Scientist: The target is RNA polymerase subunit sigma-70 from Eubacteriales.

Target sequence: MDKKLVLQAKKHDKEAFVKLVENYQVSMYKTAIAILQNDEDAADAIQETILICWEKIGSLRNAKFFKTWMTRILIHRCYAIYNENKRTVAADNFPDVMDCSDKYGEIEWQEMLGFLNEKQRIVVELYYGQQFKVREIAGALQIGQSAVKSRLQSARKTLEQFYEIGKEASPDSDGRL

Starting binder: MPRFLLSREELLFLVEVAIYLQAERRGDPEAARDALPTLRSQPPDEAEVARLARRNSTIRRVIREVRRR

Predicted complex (target, then binder):
């Protein structure tokens, strides 16, 4: 299925590459947003990733690893932007997750990720949101598998804390969603 | 739909941008120059090109070069 498109794209078939990218645009957005939490920055990272993937897809040795290979490139571009934003400190243009979709599950998913720091968000998104195996996440982030597991555990603890705190504070806030 | 989603035409435009950048990086000015007609023959909608150019400095630079005489 994707294997045929990947093999065609490796031969510089423009239509096959475009179709392949179309199949992954939503997953790229979710990955980028998990790191950057800014729509304009995510679009920047995704567009750069597409340019790089076209350039380098000929070097992909095994077509079945395309998703992981592309995701690693995307993560690298996201952290390049993330690290630049850190230096400027003025990164308070978080995306409006309520504009993301009218799918109620996705709104709740993005709200939940908002309680996490970027290291937690990306492992949660890749593991629970995109069903990456721990080994694949470790490779994409260039960290050890134990670090992935530790970040997932930390994220669970953080969500348990905020879930209970948010529940207590709910009635008196003007926190419209 | 998220606002970042690129149309088929926008994706094809990005492919041509990538081809231009490859030629430029190789130091092959003839190949870079040869890509210009292709970039001009496959434009997305003008508003969508402006959105791509606003979001990405690499794409903005390439569009500037393509439109320069």
């Amino acid at each position: 299925m994707d294997k045929k498109l990947v093999l065609q794209a490796k031969k510089h078939d423009k239509e096959a590459f475009v179709k392949l990218v179309e199949n992954y645009q939503v997953s790229m957005y979710k990955t980028a947003i998990a790191i950057l939490q800014n729509d304009e920055d995510a679009a920047d990272a995704i567009q750069e990733t597409i340019l790089i993937c076209w350039e380098k897809i000929g070097s992909l040795r095994n077509a079945k690893f395309f998703k992981t290979w592309m995701t690693r490139i995307l993560i690298h571009r996201c952290y390049a932007i993330y690290n630049e934003n850190k230096r400027t400190v003025a990164a308070d243009n978080f995306p409006d997750v309520m504009d993301c979709s009218d799918k109620y599950g996705e709104i709740e998913w993005q709200e939940m990720l908002g309680f996490l720091n970027e290291k937690q968000r990306i492992v949660v998104e890749l593991y629970y949101g995109q069903q990456f195996k721990v080994r694949e996440i470790a490779g994409a982030l260039q960290i050890g598998q134990s670090a992935v597991k530790s970040r997932l555990q930390s994220a669970r603890k953080t969500l348990e804390q905020f879930y209970e705190i948010g529940k207590e504070a709910s009635p008196d806030s003007d926190g419209r969603l | 739909m998220p606002r970042f989603l690129l149309s088929r035409e926008e994706l094809l435009f990005l492919v041509e941008v990538a081809i231009y950048l490859q030629a430029e990086r190789r130091g092959d000015p003839e190949a870079a120059r040869d890509a210009l007609p292709t970039l001009r023959s496959q434009p997305p909608d003008e508003a969508e090109v402006a959105r791509l150019a606003r979001r990405n400095s690499t794409i903005r630079r390439v569009i500037r070069e393509v439109r320069r005489r």

All structures and binding outcomes here are computed, not measured.

The first variant changes binder Pro2 to Ser and Ile19 to Thr. Pro2 has no lasting contact, while Ile19 rests against target Trp54. Is the pair favourable for binding?

Colleague: It is predicted to be neutral, so the starting binder remains the baseline. Ser2 finds no steady partner, and Thr19 hydrogen-bonds to Trp54, perhaps offsetting the lost packing.

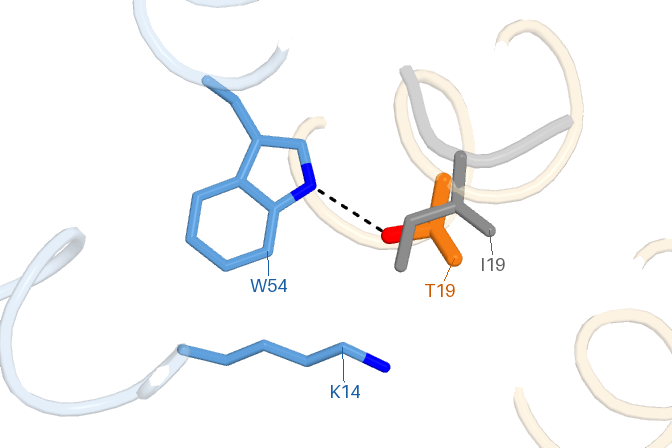
Ile19 to Thr beside target Lys14 and Trp54, with the old side chain gray, the new orange and target residues blue. In every panel, a dashed line is a polar contact in that particular model; a bond that most other predictions lack is treated as absent in the text.

Scientist: Binder Leu14, in the first helix, lies against target Gln47, Ile50 and Leu51. Would Leu14 to Phe outcompete the baseline?

Colleague: No, it is expected to lose. Phe14 gives up Ile50, and binder Asn56 loses its hydrogen bonds to target Asp44 and Glu48. The rigid ring may fit poorly while offering no polar bond in return.

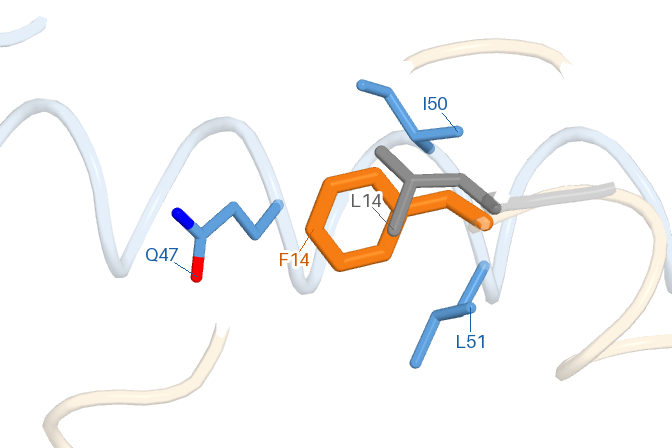
Leu14 to Phe beside target Gln47, Ile50 and Leu51.

Scientist: Binder Glu16 forms a salt bridge with target Lys14. Is Glu16 to Leu better, worse or equivalent?

Colleague: Equivalent, as modelled. Leu16 packs against Lys14, whose long hydrocarbon stem probably lets it accept a nonpolar partner too.

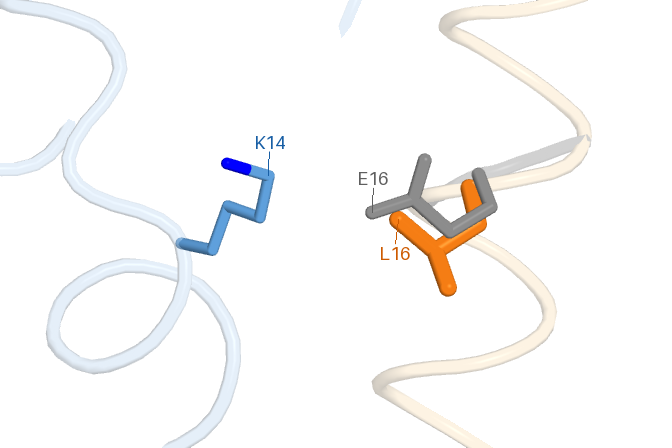
Glu16 to Leu beside target Lys14.

Scientist: Would Ile19 to Thr alone, at the contact with target Trp54, improve the binder?

Colleague: Probably not; predicted binding is unchanged. Thr19 again hydrogen-bonds to Trp54, apparently an even trade.

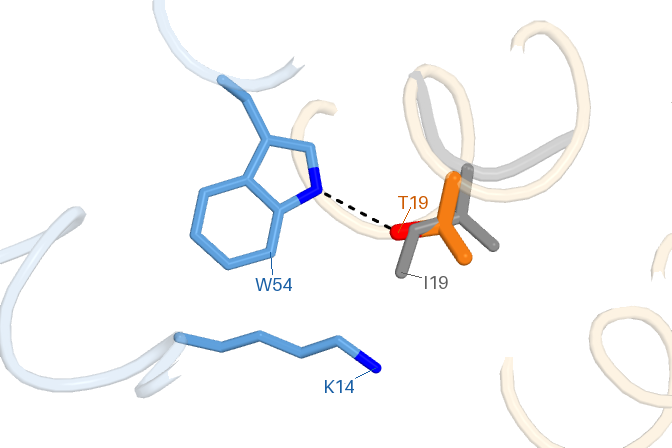
Ile19 to Thr beside target Lys14 and Trp54.

Scientist: Binder Leu6 makes a backbone hydrogen bond to target Gln25, and binder Leu12 touches target Val18. How does affinity respond to Leu6 to Arg with Leu12 to Glu?

Colleague: Predicted affinity holds steady. Both contacts survive, which may be why, and Arg6 adds a hydrogen bond to target Gln47.

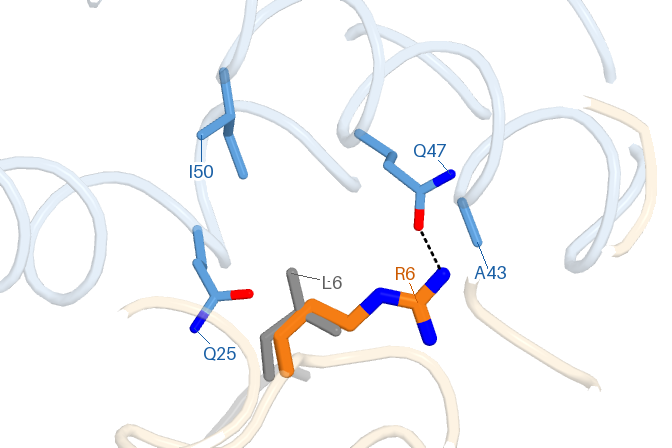
Leu6 to Arg beside target Gln25, Ala43, Gln47 and Ile50.

Scientist: Binder Phe4 meets target Tyr29, and binder Leu14 meets target Gln47, Ile50 and Leu51. Is Phe4 to Tyr with Leu14 to Tyr favourable or unfavourable?

Colleague: Neither; the prediction is neutral. Tyr4 shifts to target Asp39 and Ala43. Tyr14 keeps only Gln47 but hydrogen-bonds to it, possibly a compensation that Phe14 lacks.

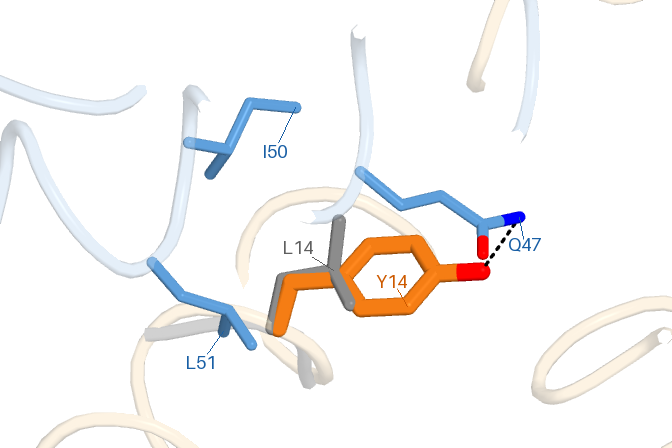
Leu14 to Tyr beside target Gln47, Ile50 and Leu51.

Scientist: Binder Met1 has no stable contact, while Leu11 sits against target Val18, Val21 and Glu22. How does Met1 to Ile with Leu11 to Ile rate?

Colleague: Equivalent, by prediction. Ile1 stays unengaged. Ile11 loses Glu22 but keeps both valines, which may be hydrophobic contact enough.

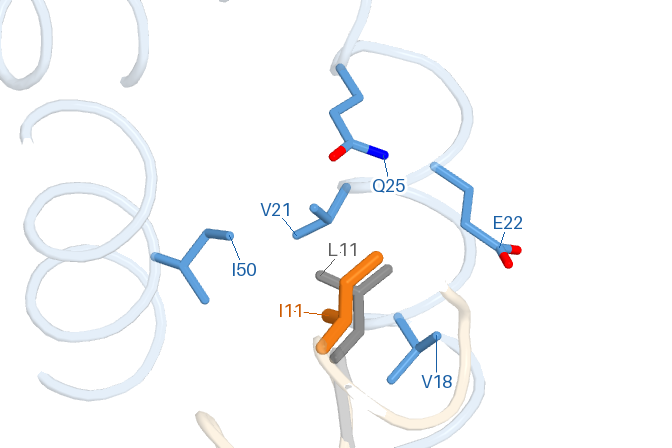
Leu11 to Ile beside target Val18, Val21 and Glu22.

Scientist: Would Phe4 to Val with Leu11 to Phe improve the binder? The old residues cover target Tyr29 and that same valine patch, respectively.

Colleague: Probably not; predicted binding is worse. Val4 adds target Asp39 and Ala43, and Phe11 adds target Gln25 and Ile50. These extra contacts don't explain the drop. Crowding by Phe11 is possible, but neither edit is isolated.

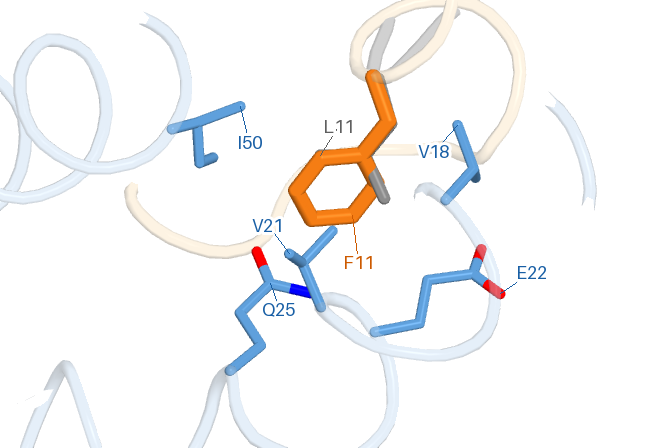
Leu11 to Phe beside target Val18, Val21, Gln25 and Ile50.

Scientist: Binder Leu6 has its backbone bond to target Gln25, and binder Arg55 touches target Ala43 and salt-bridges to Glu40. What does Leu6 to Pro with Arg55 to Ser do to affinity?

Colleague: Predicted affinity stays level. Pro6 keeps the backbone bond, and Ser55 touches target Asp44 instead. The salt bridge seems dispensable.

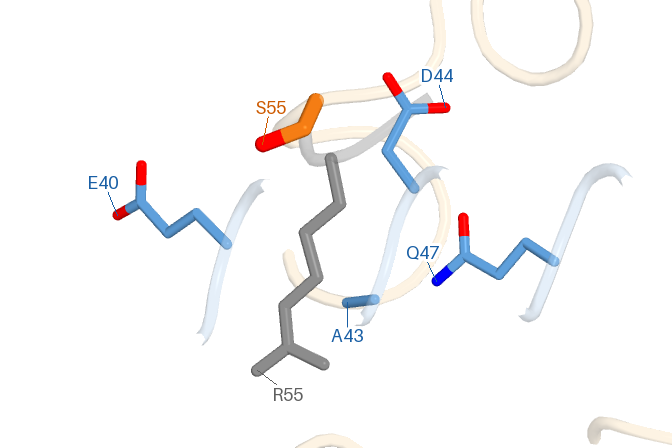
Arg55 to Ser beside target Glu40, Ala43 and Asp44.

Scientist: Binder Phe4 and Leu12 touch target Tyr29 and Val18, respectively. Is Phe4 to Trp with Leu12 to Phe favourable?

Colleague: Favourable, as computed, and both edits enter the baseline. Trp4 spreads across target Gln25, Val26, Tyr29 and Ala43, while Phe12 covers target Lys14, Glu15 and Val18. The larger aromatic side chains probably bury more surface, though the credit can't be divided.

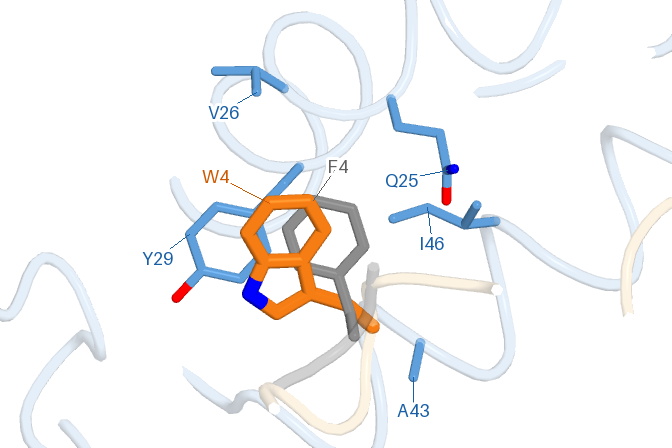
Phe4 to Trp beside target Gln25, Val26, Tyr29 and Ala43.

Scientist: Binder Ile59, in the fourth helix, now leans on target Leu51. Would Ile59 to Leu outcompete this baseline?

Colleague: Plausibly not; they are predicted to be evenly matched. Leu59 only grazes target Gln47, suggesting that the old contact contributes little.

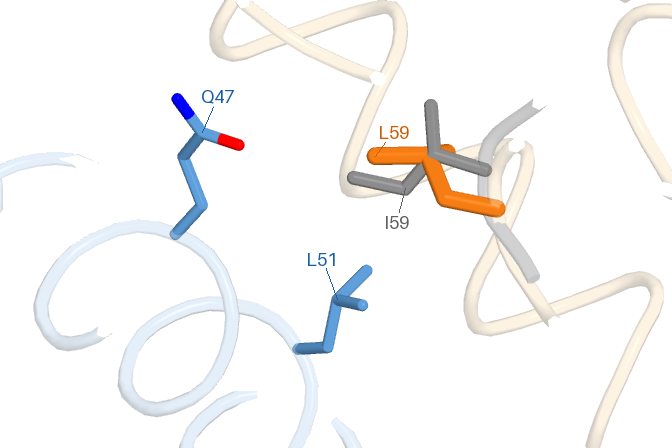
Ile59 to Leu beside target Gln47 and Leu51.

Scientist: Binder Arg55, in the third helix, now salt-bridges to target Asp41 and Asp44. Is Arg55 to Gln better, worse or equivalent?

Colleague: A better binder, by prediction, and it becomes the baseline. Gln55 hydrogen-bonds to target Glu40 and Gln47 and touches Ala43, while binder Asn56 gains hydrogen bonds to target Asp44. Glutamine both donates and accepts hydrogen bonds, and may span this polar patch where serine falls short.

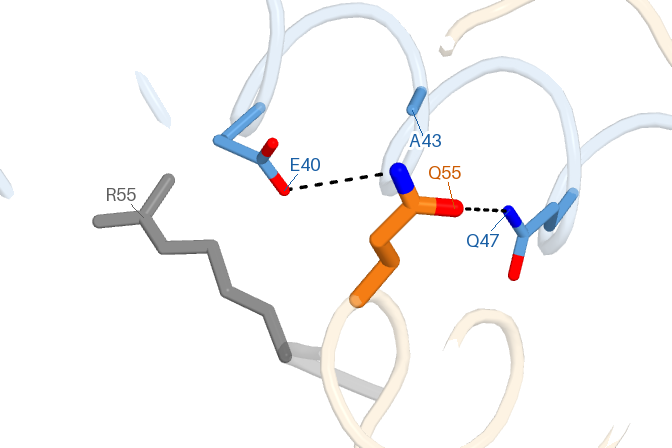
Arg55 to Gln beside target Glu40, Ala43 and Gln47, with the old binder overlaid on the new pose.

Scientist: Binder Leu6 still bonds to target Gln25, and binder Ile59 now contacts target Gln47. Would Leu6 to Gln with Ile59 to Val help?

Colleague: Probably not; modelled binding weakens. Gln6 loses the backbone bond, and Val59 merely brushes target Gln47 and Leu51. Binder Met1 displaces Trp4 from target Gln25, Val26 and Tyr29, so a shifted N-terminal loop may be responsible.

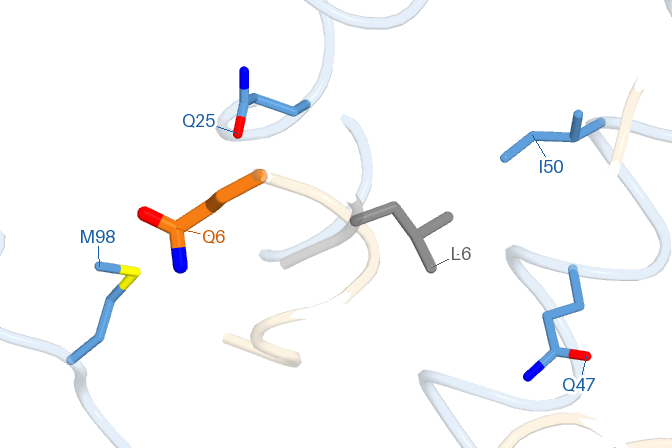
Leu6 to Gln beside target Gln25, Gln47 and Ile50.

Scientist: Binder Leu21 hardly reaches target Leu51. How does affinity change if Leu21 to Arg accompanies Leu6 to Gln, at the bond to target Gln25?

Colleague: Predicted affinity falls. Arg21 packs against Leu51 and salt-bridges to target Glu48 and Glu55, but Gln6 again loses the backbone bond, which may matter more.

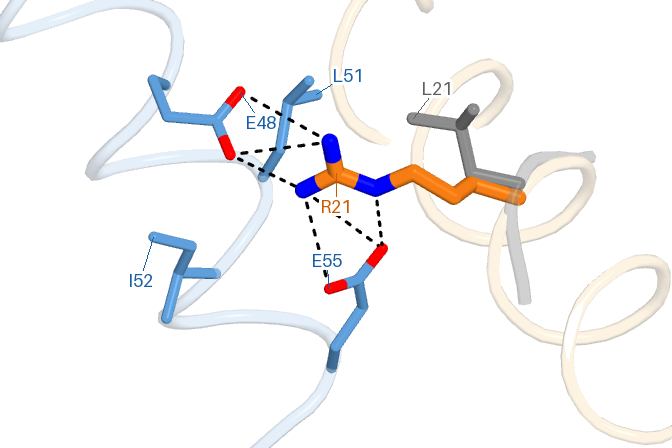
Leu21 to Arg beside target Glu48, Leu51 and Glu55.

Scientist: Binder Arg3 and Leu52 only skim target Glu40 and Gln47, respectively. Is Arg3 to Ser with Leu52 to Phe favourable?

Colleague: Unfavourable, as predicted. Both new residues make only faint contacts, which explain little. The cost may be indirect, since binder Asn56 and Thr58 lose their packing against target Gln47 and Leu51, respectively.

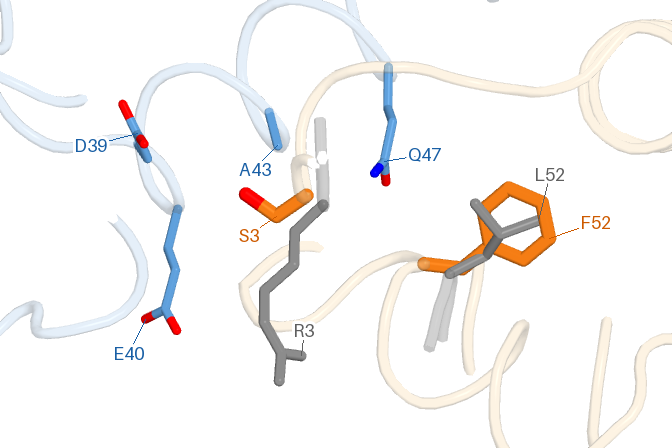
Arg3 to Ser and Leu52 to Phe with target Asp39, Glu40, Ala43 and Gln47.

Scientist: Would binder Leu21 to Arg alone, at that glancing contact with target Leu51, outcompete the baseline?

Colleague: Plausibly not; the prediction is a tie. Arg21 again bridges to target Glu48 and Glu55, perhaps only repaying the cost of shedding water. That implicates Gln6 in the earlier pair's loss.

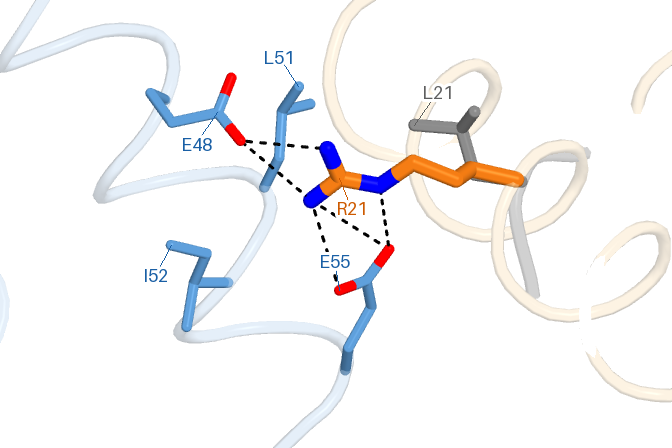
Leu21 to Arg beside target Glu48, Leu51 and Glu55.

Scientist: Binder Leu5 packs against target Gln25, beside the backbone bond from binder Leu6. Is Leu5 to Glu with Leu6 to Gln better, worse or equivalent?

Colleague: Equivalent, as computed. Glu5 scarcely meets Gln25, but here Gln6 keeps the backbone bond and touches target Gln47. Preserving that bond appears to matter more than which side chain sits there.

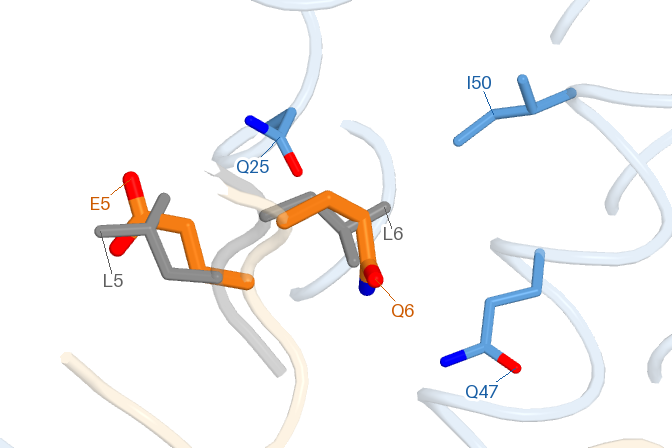
Leu5 to Glu and Leu6 to Gln beside target Gln25, Gln47 and Ile50.

Scientist: Which design is best overall?

Colleague: The one carrying Phe4 to Trp, Leu12 to Phe and Arg55 to Gln. It is predicted to bind far better than the start, with a confidently modelled interface.

Final sequence: MPRWLLSREELFFLVEVAIYLQAERRGDPEAARDALPTLRSQPPDEAEVARLARQNSTIRRVIREVRRR

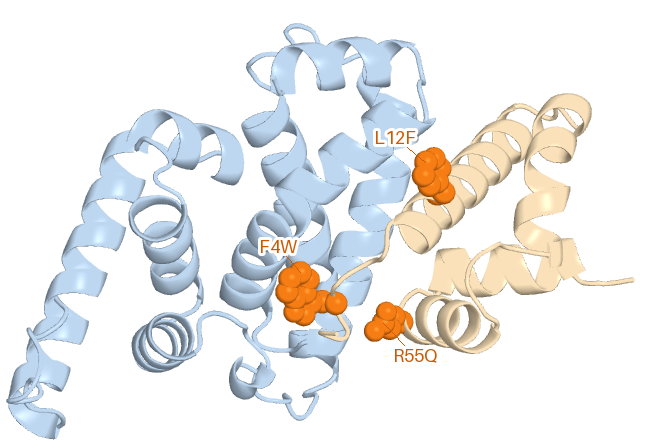
The final complex, with the target pale blue, the binder pale orange and the changed side chains as orange spheres.

Scientist: What does this target want from a binder?

Colleague: The predictions favour a hydrophobic helix face. Binder Leu11, Leu14, Val15, Val17, Ala18 and Ile19 cover a surface built around target Val18, Val21, Ile50, Leu51 and Trp54. Alongside it, they favour large aromatics, with binder Trp4 and Phe12 taken together, and a backbone bond from binder position 6 to target Gln25.

Around target Glu40, Asp44, Gln47 and Glu48, they favour neutral hydrogen-bonding side chains: binder Gln55, Asn56 and Thr58. Salt bridges seem less decisive, since removing one at binder position 16 or adding them at 21 leaves predicted binding unchanged.

They argue against Phe at binder position 14 and against edits that break the loop's backbone bond. Val4 with Phe11, and Ser3 with Phe52, are also disfavoured in the binder, though only as pairs.